The target is a helicase associated domain protein from Streptomyces, possibly just one domain of it. Its site combines a helical face, where acidic and nonpolar side chains sit close together, with an adjoining proline-rich loop. A 93-residue minibinder meets it through its third and fourth helices and the loop between them. All structures and binding changes here are computed, and none has been confirmed by measurement.

Target sequence: QAPPQPAGRAARQKRQLDHGLAAVEAFRAREGHLDIRQRDTVTLDGEEFKVGQWLNNLRKRWDTLPEDHLQAVTAAGLTPLAQPAHPTSP

Starting binder: MSLEKEIKKILEEAFKAKEGGKEKLLKKLIKIAKRELKSKKKRKEAIRLFKDFAKAFGKTLALKKKGKLSEEDIENFIKYAASELARIIRRIQ

A model of the two together, with the target as the first chain:
């Protein structure tokens, strides 16, 4: 069994994840799809949220996500695939 | 069969494997990269991305084995991941 995390840190990290997932849902509701690009933003609670940067950072750390975080992002329809920055030149 | 459908089948097989699903997935994705991409540089880029995906996929397999993913979660993962993997190959081409 994995060692327990400090309760305050774990709760804060989960709230931060849930906040980003709310932004993903706001994007999906606005756009009708989950093809979120790096520069995309969404309005969440009256403020701009950089959902594209958030998702990019999430994908960089995907393989180290705690089990409950991985379960949540998978249920939201997110995958671990980062988009290539540009097509490679010849 | 379309590239997306081919990758979807590979993902389905990897989820069904008793063991070694991550390794079987990566081997087949590498084979696809070598088939679809002619440049060594483009192949290397795709293979690097596929190695990262396979590592993350191993964590998803572990979650499934623990009964923490619904059938719908698995179906959606396969659908979205197959689409994204096919898109990566097309964009690198």
């Amino acid at each position: 069994q994995a060692p327990p995390q400090p309760a305050g840190r774990a709760a804060r990290q989960k709230r931060q994840l849930d906040h980003g997932l709310a932004a993903v849902e706001a994007f999906r509701a606005r756009e009708g799809h989950l093809d979120i690009r790096q520069r995309d933003t969404v309005t969440l609670d009256g403020e701009e949220f950089k959902v594209g940067q958030w998702l990019n950072n999430l994908r960089k750390r995907w393989d180290t996500l705690p089990e409950d975080h991985l379960q949540a992002v998978t249920a939201a329809g997110l995958t671990p695939l980062a988009q290539p920055a540009h097509p490679t030149s010849p | 069969m379309s590239l997306e459908k081919e990758i979807k089948k590979i993902l389905e097989e990897a989820f069904k494997a008793k063991e070694g699903g991550k390794e079987k997935l990566l081997k087949k994705l590498i084979k696809i990269a070598k088939r679809e991409l002619k440049s060594k540089k483009k192949r290397k880029e795709a293979i690097r991305l596929f190695k990262d995906f396979a590592k993350a996929f191993g964590k998803t397999l572990a979650l499934k084995k623990k009964g923490k993913l619904s059938e719908e979660d698995i179906e959606n993962f396969i659908k979205y991941a197959a689409s994204e993997l096919a898109r990566i190959i097309r964009r690198i081409q």

At the outset, the binder's Phe53, Ala56, Phe77, Leu85 and Ile88 gather around target Pro80 and Leu81. Binder Leu63 rests on the helical face, flanked by Lys55 and Lys66, which pair with target Asp63 and Glu67. Each mutant is built on, and compared with, the best design so far, which I call the parent. Mutations always refer to the binder.

## Mutant 1: p.Leu49Met

Compared with the parent, the binder carrying p.Leu49Met shows no real change in predicted affinity. Leu49, in helix 3, has no steady contact, whereas the longer methionine reaches target Ala82 and Pro84. Binder Arg87 also settles against target Asp35. These additions bring no clear benefit, so the parent stays.

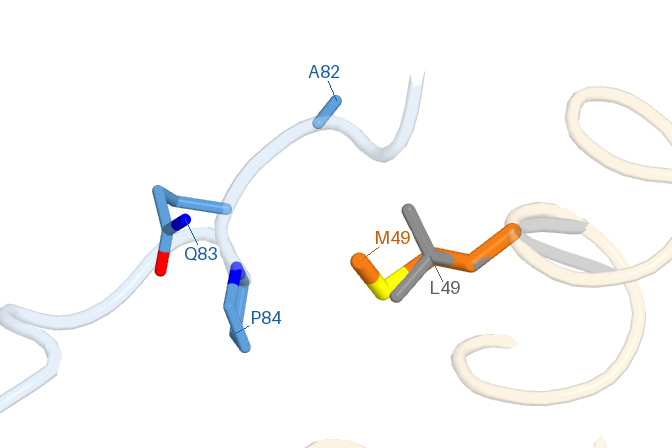
Close-up of p.Leu49Met near target Ala82, Gln83 and Pro84, with the old binder laid onto the new pose, the old side chain gray, the new one orange and target residues blue. In every panel, a dashed line is a polar contact in that particular model; a bond that most other predictions lack is treated as absent in the text.

## Mutant 2: p.Phe53Val and p.Leu63Ile

If you make p.Phe53Val and p.Leu63Ile in helix 3, predicted binding goes down. Phe53 covers target Pro80 and Leu81, but valine reaches only Leu81. Isoleucine keeps the contacts of Leu63 with target Glu67, Leu70 and Gln71. New contacts from binder Phe57 and Phe77 to the target loop evidently do not compensate. Losing the ring is a plausible cause, though either mutation could be responsible, and both are dropped.

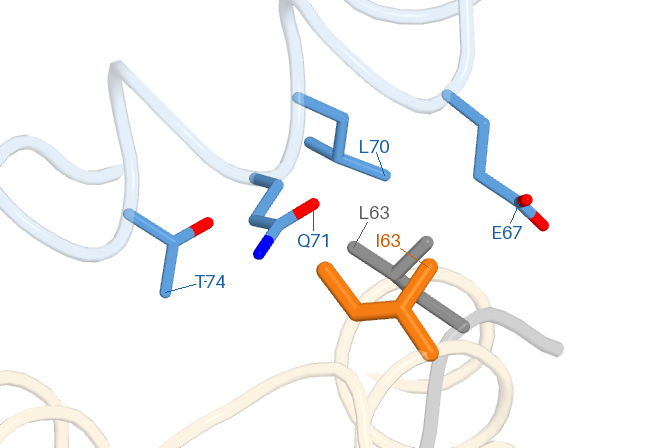
Close-up of p.Leu63Ile with target Glu67, Leu70, Gln71 and Thr74.

## Mutant 3: p.Ala56Val

With p.Ala56Val in helix 3, the binder's predicted affinity falls. Alanine lies against target Pro80, and valine keeps that contact while adding Trp62, so the contacts alone do not explain the loss. Valine branches right beside the backbone, which suits helices poorly and may be awkward in this spot. Alanine stays.

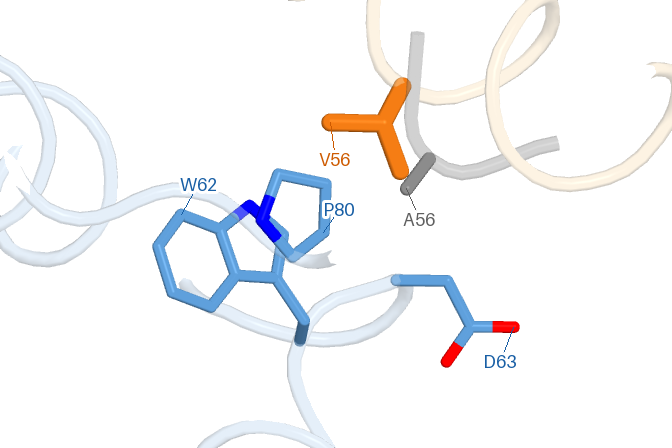
Close-up of p.Ala56Val with target Trp62, Asp63 and Pro80.

## Mutant 4: p.Lys59Phe and p.Leu63Ala

The predicted affinity conferred by p.Lys59Phe and p.Leu63Ala trails far behind the parent's. In the parent's helix 3, Lys59 lies against target Asp63 and Leu63 covers Glu67, Leu70 and Gln71. The mutant cannot be placed reliably on the target. Removing a positive charge beside an aspartate and cutting back a nonpolar contact could each hurt, and neither mutation is kept.

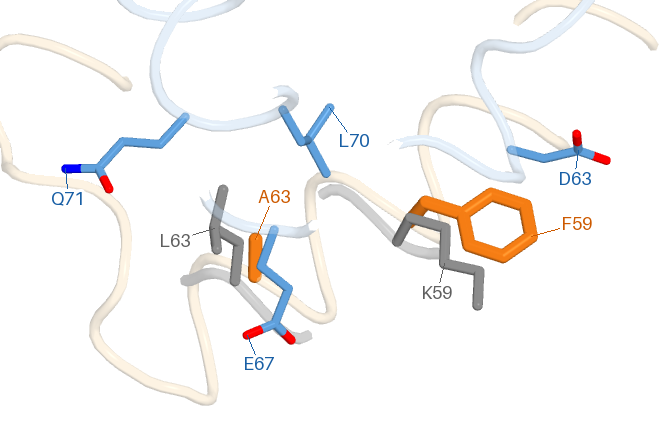
Close-up of p.Lys59Phe and p.Leu63Ala with target Asp63, Glu67, Leu70 and Gln71.

## Mutant 5: p.Lys66Tyr

Relative to the parent, the binder carrying p.Lys66Tyr shows about the same predicted affinity. Lys66, at the end of helix 3, forms a salt bridge with target Glu67. Tyrosine finds no lasting partner, while binder Phe77 picks up target Thr79. The bridge seems dispensable, as exposed ion pairs often are, but there is no gain to carry forward.

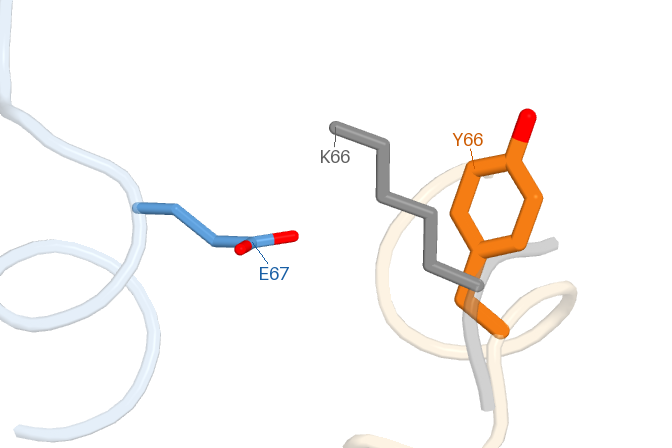
Close-up of p.Lys66Tyr with target Glu67.

## Mutant 6: p.Ala81Tyr and p.Glu84Leu

Make p.Ala81Tyr and p.Glu84Leu in helix 4, and predicted binding drops steeply. Binder Ala81 only grazes target Thr79 and Leu81, while Glu84 leans on that same leucine. The mutant has no dependable bound position to inspect. Tyrosine may be too bulky, or leucine may be a poor substitute for a side chain with a polar tip. Both are discarded.

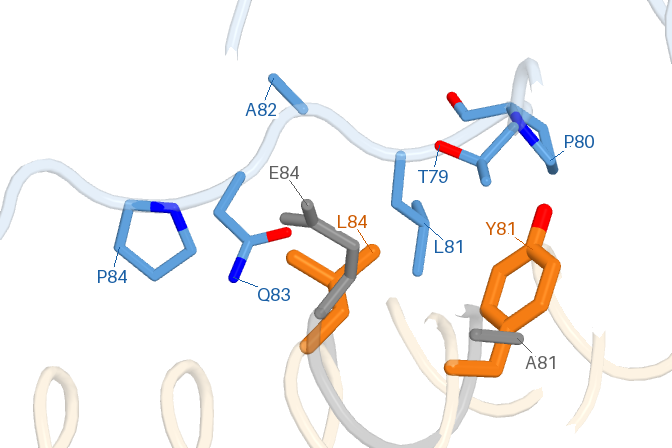
Close-up of p.Ala81Tyr and p.Glu84Leu with the target loop from Thr79 to Pro84.

## Mutant 7: p.Phe53Lys and p.Asp73Leu

When the binder is modified by p.Phe53Lys and p.Asp73Leu, its predicted affinity falls sharply. The parent sets Phe53 against target Pro80 and Leu81, and Asp73, early in helix 4, against Ala75. The mutant's placement is uncertain. I suspect the cost of putting a charge on a nonpolar patch, but the change at 73 may contribute too. The parent stands.

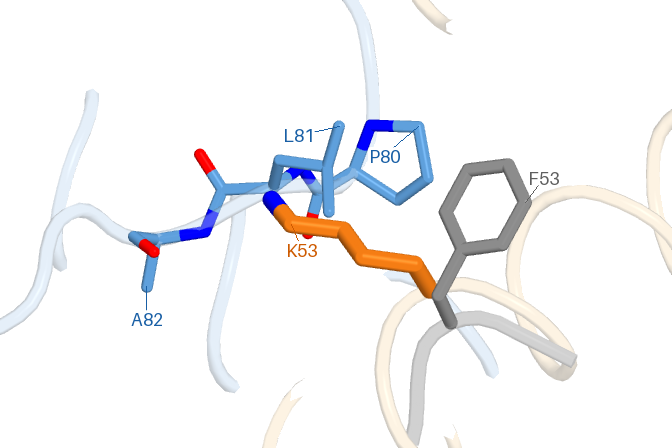
Close-up of p.Phe53Lys with target Pro80, Leu81 and Ala82, the mutant laid onto the earlier design's pose.

## Mutant 8: p.Ala56His and p.Arg87Glu

The predicted affinity conferred by p.Ala56His and p.Arg87Glu exceeds the parent's. Where alanine meets only target Pro80, histidine also contacts Trp62, Thr74 and Thr79. Its flat, partly polar ring suits these mixed surroundings and extends further than valine can. In helix 4, Arg87 only brushes target Asp35; glutamate bridges to target Arg37, but brings a like charge close to Asp35.

The pose shifts as well. Binder Lys59 now pairs with target Asp63 and touches Leu70, and binder Thr60 meets Thr74. This comparison cannot divide the credit, and both mutations pass into the new parent.

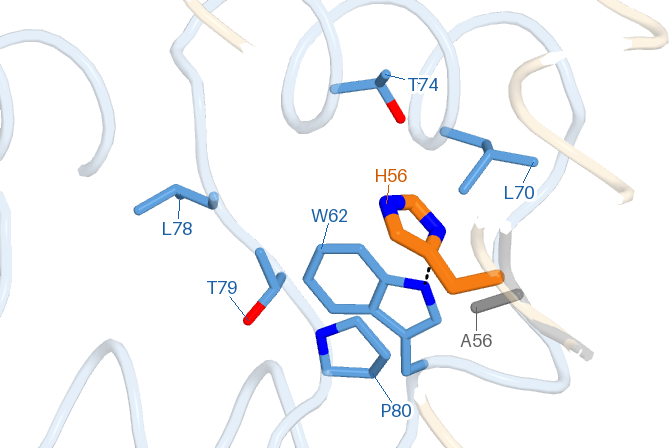
Close-up of p.Ala56His with target Trp62, Leu70, Thr74, Leu78, Thr79 and Pro80, the old binder laid onto the new pose.

## Mutant 9: p.Glu87Arg

Against this parent, the binder carrying p.Glu87Arg shows a gain in predicted affinity. The restored arginine gives up the bridge to target Arg37, but lies against Asp35 and pairs with it, presumably turning a repulsion into an attraction. Binder Ile92 loses its contact with target Pro84. This mutant becomes the parent, and since it differs from the start only by His56, the net improvement belongs to the histidine.

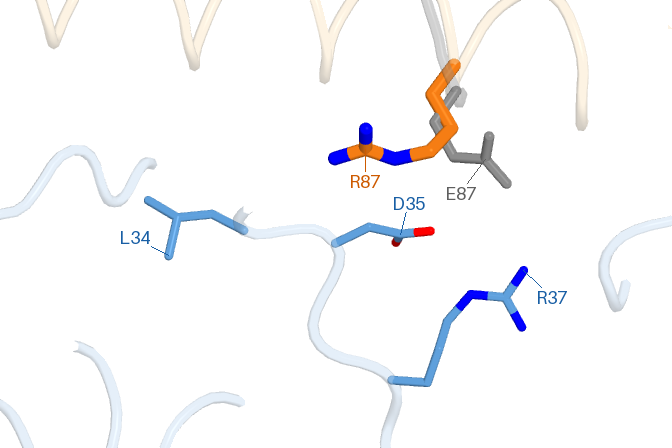
Close-up of p.Glu87Arg with target Leu34, Asp35 and Arg37.

## Mutant 10: p.Arg87Leu and p.Arg91Gln

If you introduce p.Arg87Leu and p.Arg91Gln in helix 4, binding is expected to weaken. Both arginines form salt bridges with target Asp35, and both bridges go. Leucine still touches Asp35, and glutamine retains the hydrogen bond to target Gln83 and the contact with Pro84. Lost charge pairing is the likely cost, apparently outweighing relief from having Arg91 near target Arg37. Both arginines stay.

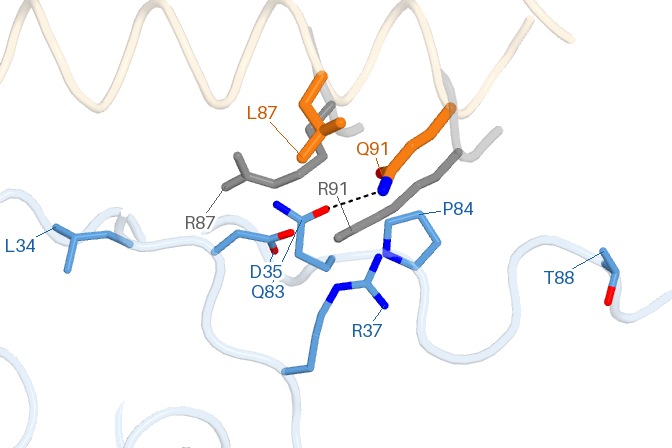
Close-up of p.Arg87Leu and p.Arg91Gln with target Asp35, Arg37, Gln83 and Pro84.

## Mutant 11: p.Lys68Asn and p.Ala81Glu

With p.Lys68Asn and p.Ala81Glu, the binder's computed affinity falls a long way. Lys68, in the loop between helices 3 and 4, pairs with target Glu67 and lies against Gln71, to which it makes a backbone hydrogen bond. Binder Ala81 has no steady contact. No trustworthy pose emerges for the mutant. Asparagine cannot keep the salt bridge, and glutamate may force a charge into a confined space; both are left behind.

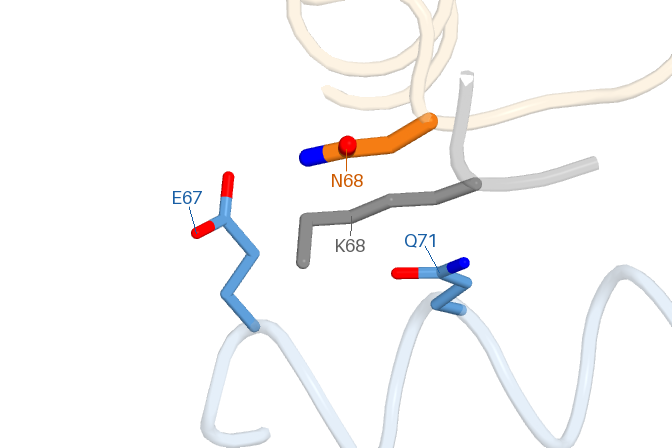
Close-up of p.Lys68Asn with target Glu67 and Gln71.

## Mutant 12: p.Asp52Glu

The affinity predicted for p.Asp52Glu exceeds the parent's. Aspartate, in helix 3, scarcely reaches target Leu81, whereas glutamate packs against it. Binder Arg91 also adds packing on target Gln83. The charge is unchanged, so the extra methylene probably helps through reach, and perhaps through glutamate's greater liking for helices. This is the new parent.

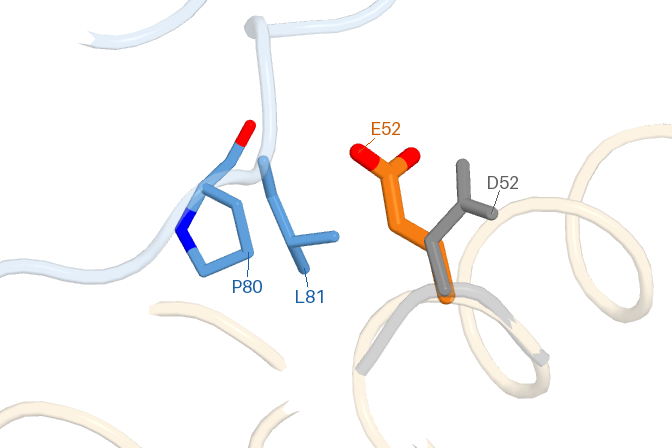
Close-up of p.Asp52Glu with target Pro80 and Leu81.

## Mutant 13: p.Leu49Met

Compared with the current parent, the binder carrying p.Leu49Met shows essentially unchanged predicted affinity. Leu49 by now rests on target Pro84, while methionine only skims Leu81 and Ala82. The bridge from binder Lys59 to target Asp63 also disappears. Methionine has made little difference in either background, and leucine stays.

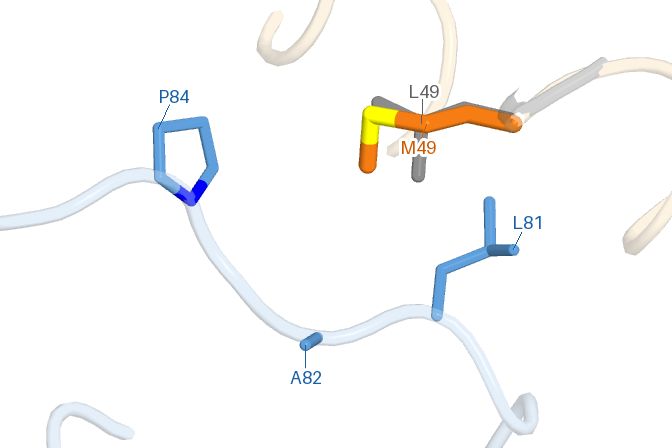
Close-up of p.Leu49Met with target Leu81, Ala82 and Pro84.

## Mutant 14: p.Ile92Leu

Make p.Ile92Leu at the end of helix 4, and predicted binding stays put. The parent's isoleucine and the new leucine both lie against target Pro84, suggesting that this edge contact is indifferent to where the side chain branches. The parent is retained.

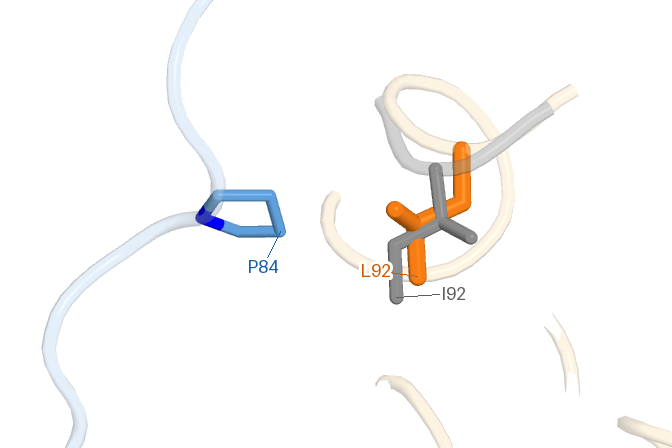
Close-up of p.Ile92Leu with target Pro84.

## Mutant 15: p.Ala81Gly

When the binder is modified by p.Ala81Gly, its predicted affinity holds steady. Neither residue makes a lasting target contact, though binder Phe77 lets go of target Thr74. Tolerance of glycine fits a position that needs to stay small, but tyrosine and glutamate were only tried alongside other mutations, so that remains a guess. Alanine stays.

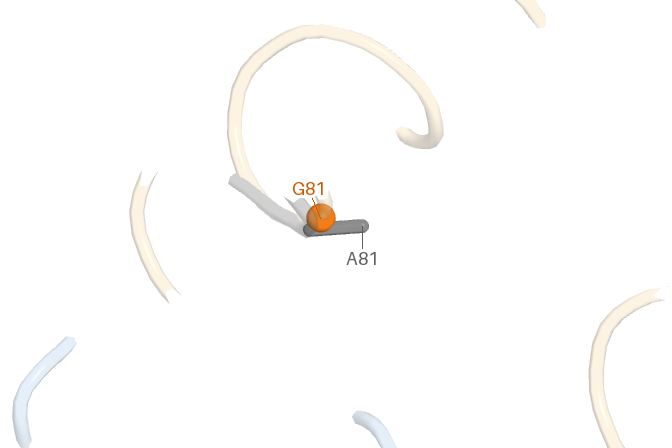
Close-up of p.Ala81Gly, with no target residue near enough to be drawn.

## Mutant 16: p.Leu63Glu

The predicted affinity conferred by p.Leu63Glu falls far short of the parent's. Leucine sits against target Glu67, Leu70 and Gln71, and with glutamate the complex can no longer be modelled with confidence. This single mutation isolates the position. A carboxylate would probably be both repelled by Glu67 and costly to bury against Leu70, so leucine is kept.

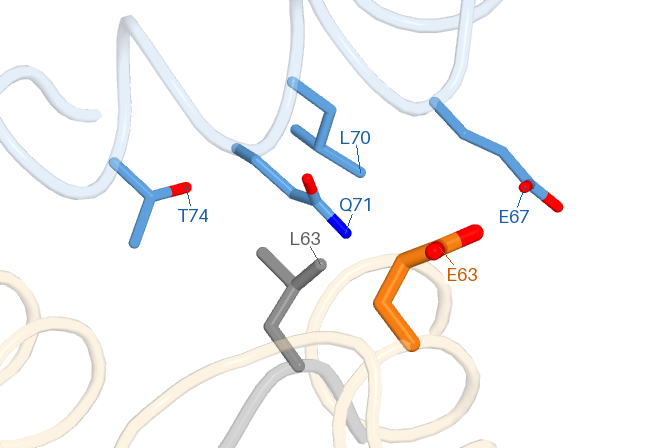
Close-up of p.Leu63Glu with target Glu67, Leu70, Gln71 and Thr74.

## Mutant 17: p.Glu45Lys and p.Leu49Glu

Relative to the parent, the binder carrying p.Glu45Lys and p.Leu49Glu shows a loss of predicted affinity. In helix 3, Glu45 just brushes target Pro84, and lysine has no steady contact. Glutamate at 49 gives up leucine's packing on Pro84 and only grazes Leu81 and Ala82. Binder Arg91 also loses its hydrogen bond and packing with target Gln83. Methionine left Pro84 without penalty, so the altered charges or the loss at Gln83 may matter more. Neither mutation is kept.

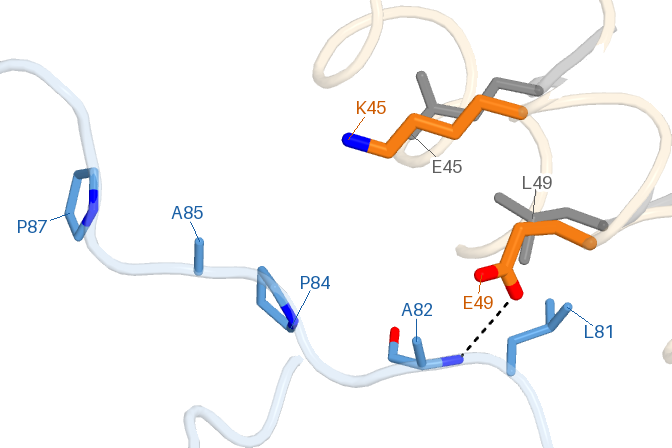
Close-up of p.Glu45Lys and p.Leu49Glu with target Leu81, Ala82, Pro84, Ala85 and Pro87.

## Mutant 18: p.Glu52Gln

If you make p.Glu52Gln, predicted binding barely moves. Glutamine keeps the packing on target Leu81 and adds a hydrogen bond to the backbone of Pro80, with no clear reward. Taken with the aspartate result, this suggests that length matters more than charge here. Glutamate stays.

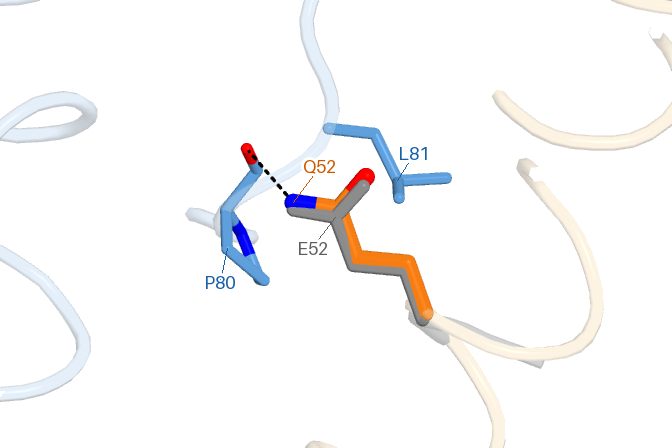
Close-up of p.Glu52Gln with target Pro80 and Leu81.

## Mutant 19: p.Leu63Met

With p.Leu63Met, the binder's predicted affinity remains level. Methionine keeps target Leu70 and Gln71 and trades Glu67 for Thr74. Elsewhere, binder Lys59 loses its bridge to target Asp63, and Leu69 loses Thr74. Unlike glutamate, another sizeable nonpolar side chain appears to serve here, but the parent is not displaced.

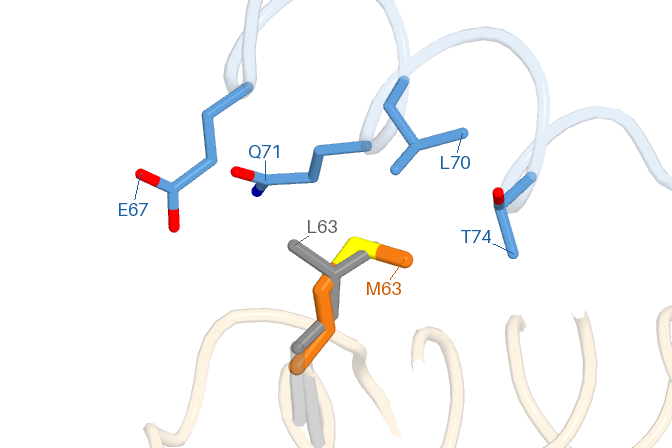
Close-up of p.Leu63Met with target Glu67, Leu70, Gln71 and Thr74.

## What the target asks of a binder

The best design is mutant 12, which differs from the start by p.Asp52Glu and p.Ala56His. Its predicted binding is far better than the starting binder's, and its interface is modelled with confidence.

Final binder: MSLEKEIKKILEEAFKAKEGGKEKLLKKLIKIAKRELKSKKKRKEAIRLFKEFAKHFGKTLALKKKGKLSEEDIENFIKYAASELARIIRRIQ

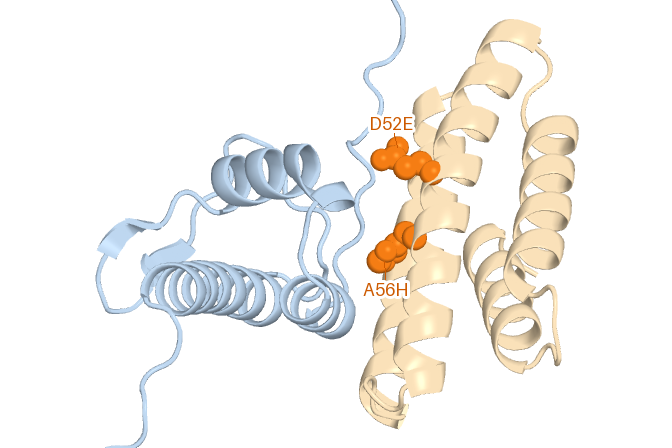
The whole final complex, with the target pale blue, the binder pale orange and the side chains that differ from the start as orange spheres.

The predictions favor histidine at binder position 56, reaching target Trp62, Thr74, Thr79 and Pro80, and leucine or methionine at 63, against target Leu70 and Gln71. Around target Leu81, they favor the reach of glutamate or glutamine at 52, with Phe53 and Ile88 supplying nonpolar cover. Arginine is preferred to glutamate at 87, opposite target Asp35, and Arg91 adds a hydrogen bond to Gln83.

Binder lysines line the acidic face around target Asp63 and Glu67, although the bridges from Lys59 and Lys66 can each be lost with little predicted effect. Positions 49 and 92 accept the conservative nonpolar swaps tried.

The clearest things to avoid in these models are glutamate at 63 and valine at 56. Replacing Phe53, enlarging Ala81, charging position 49 and removing both arginines also look unfavorable, though that evidence comes only from paired mutations.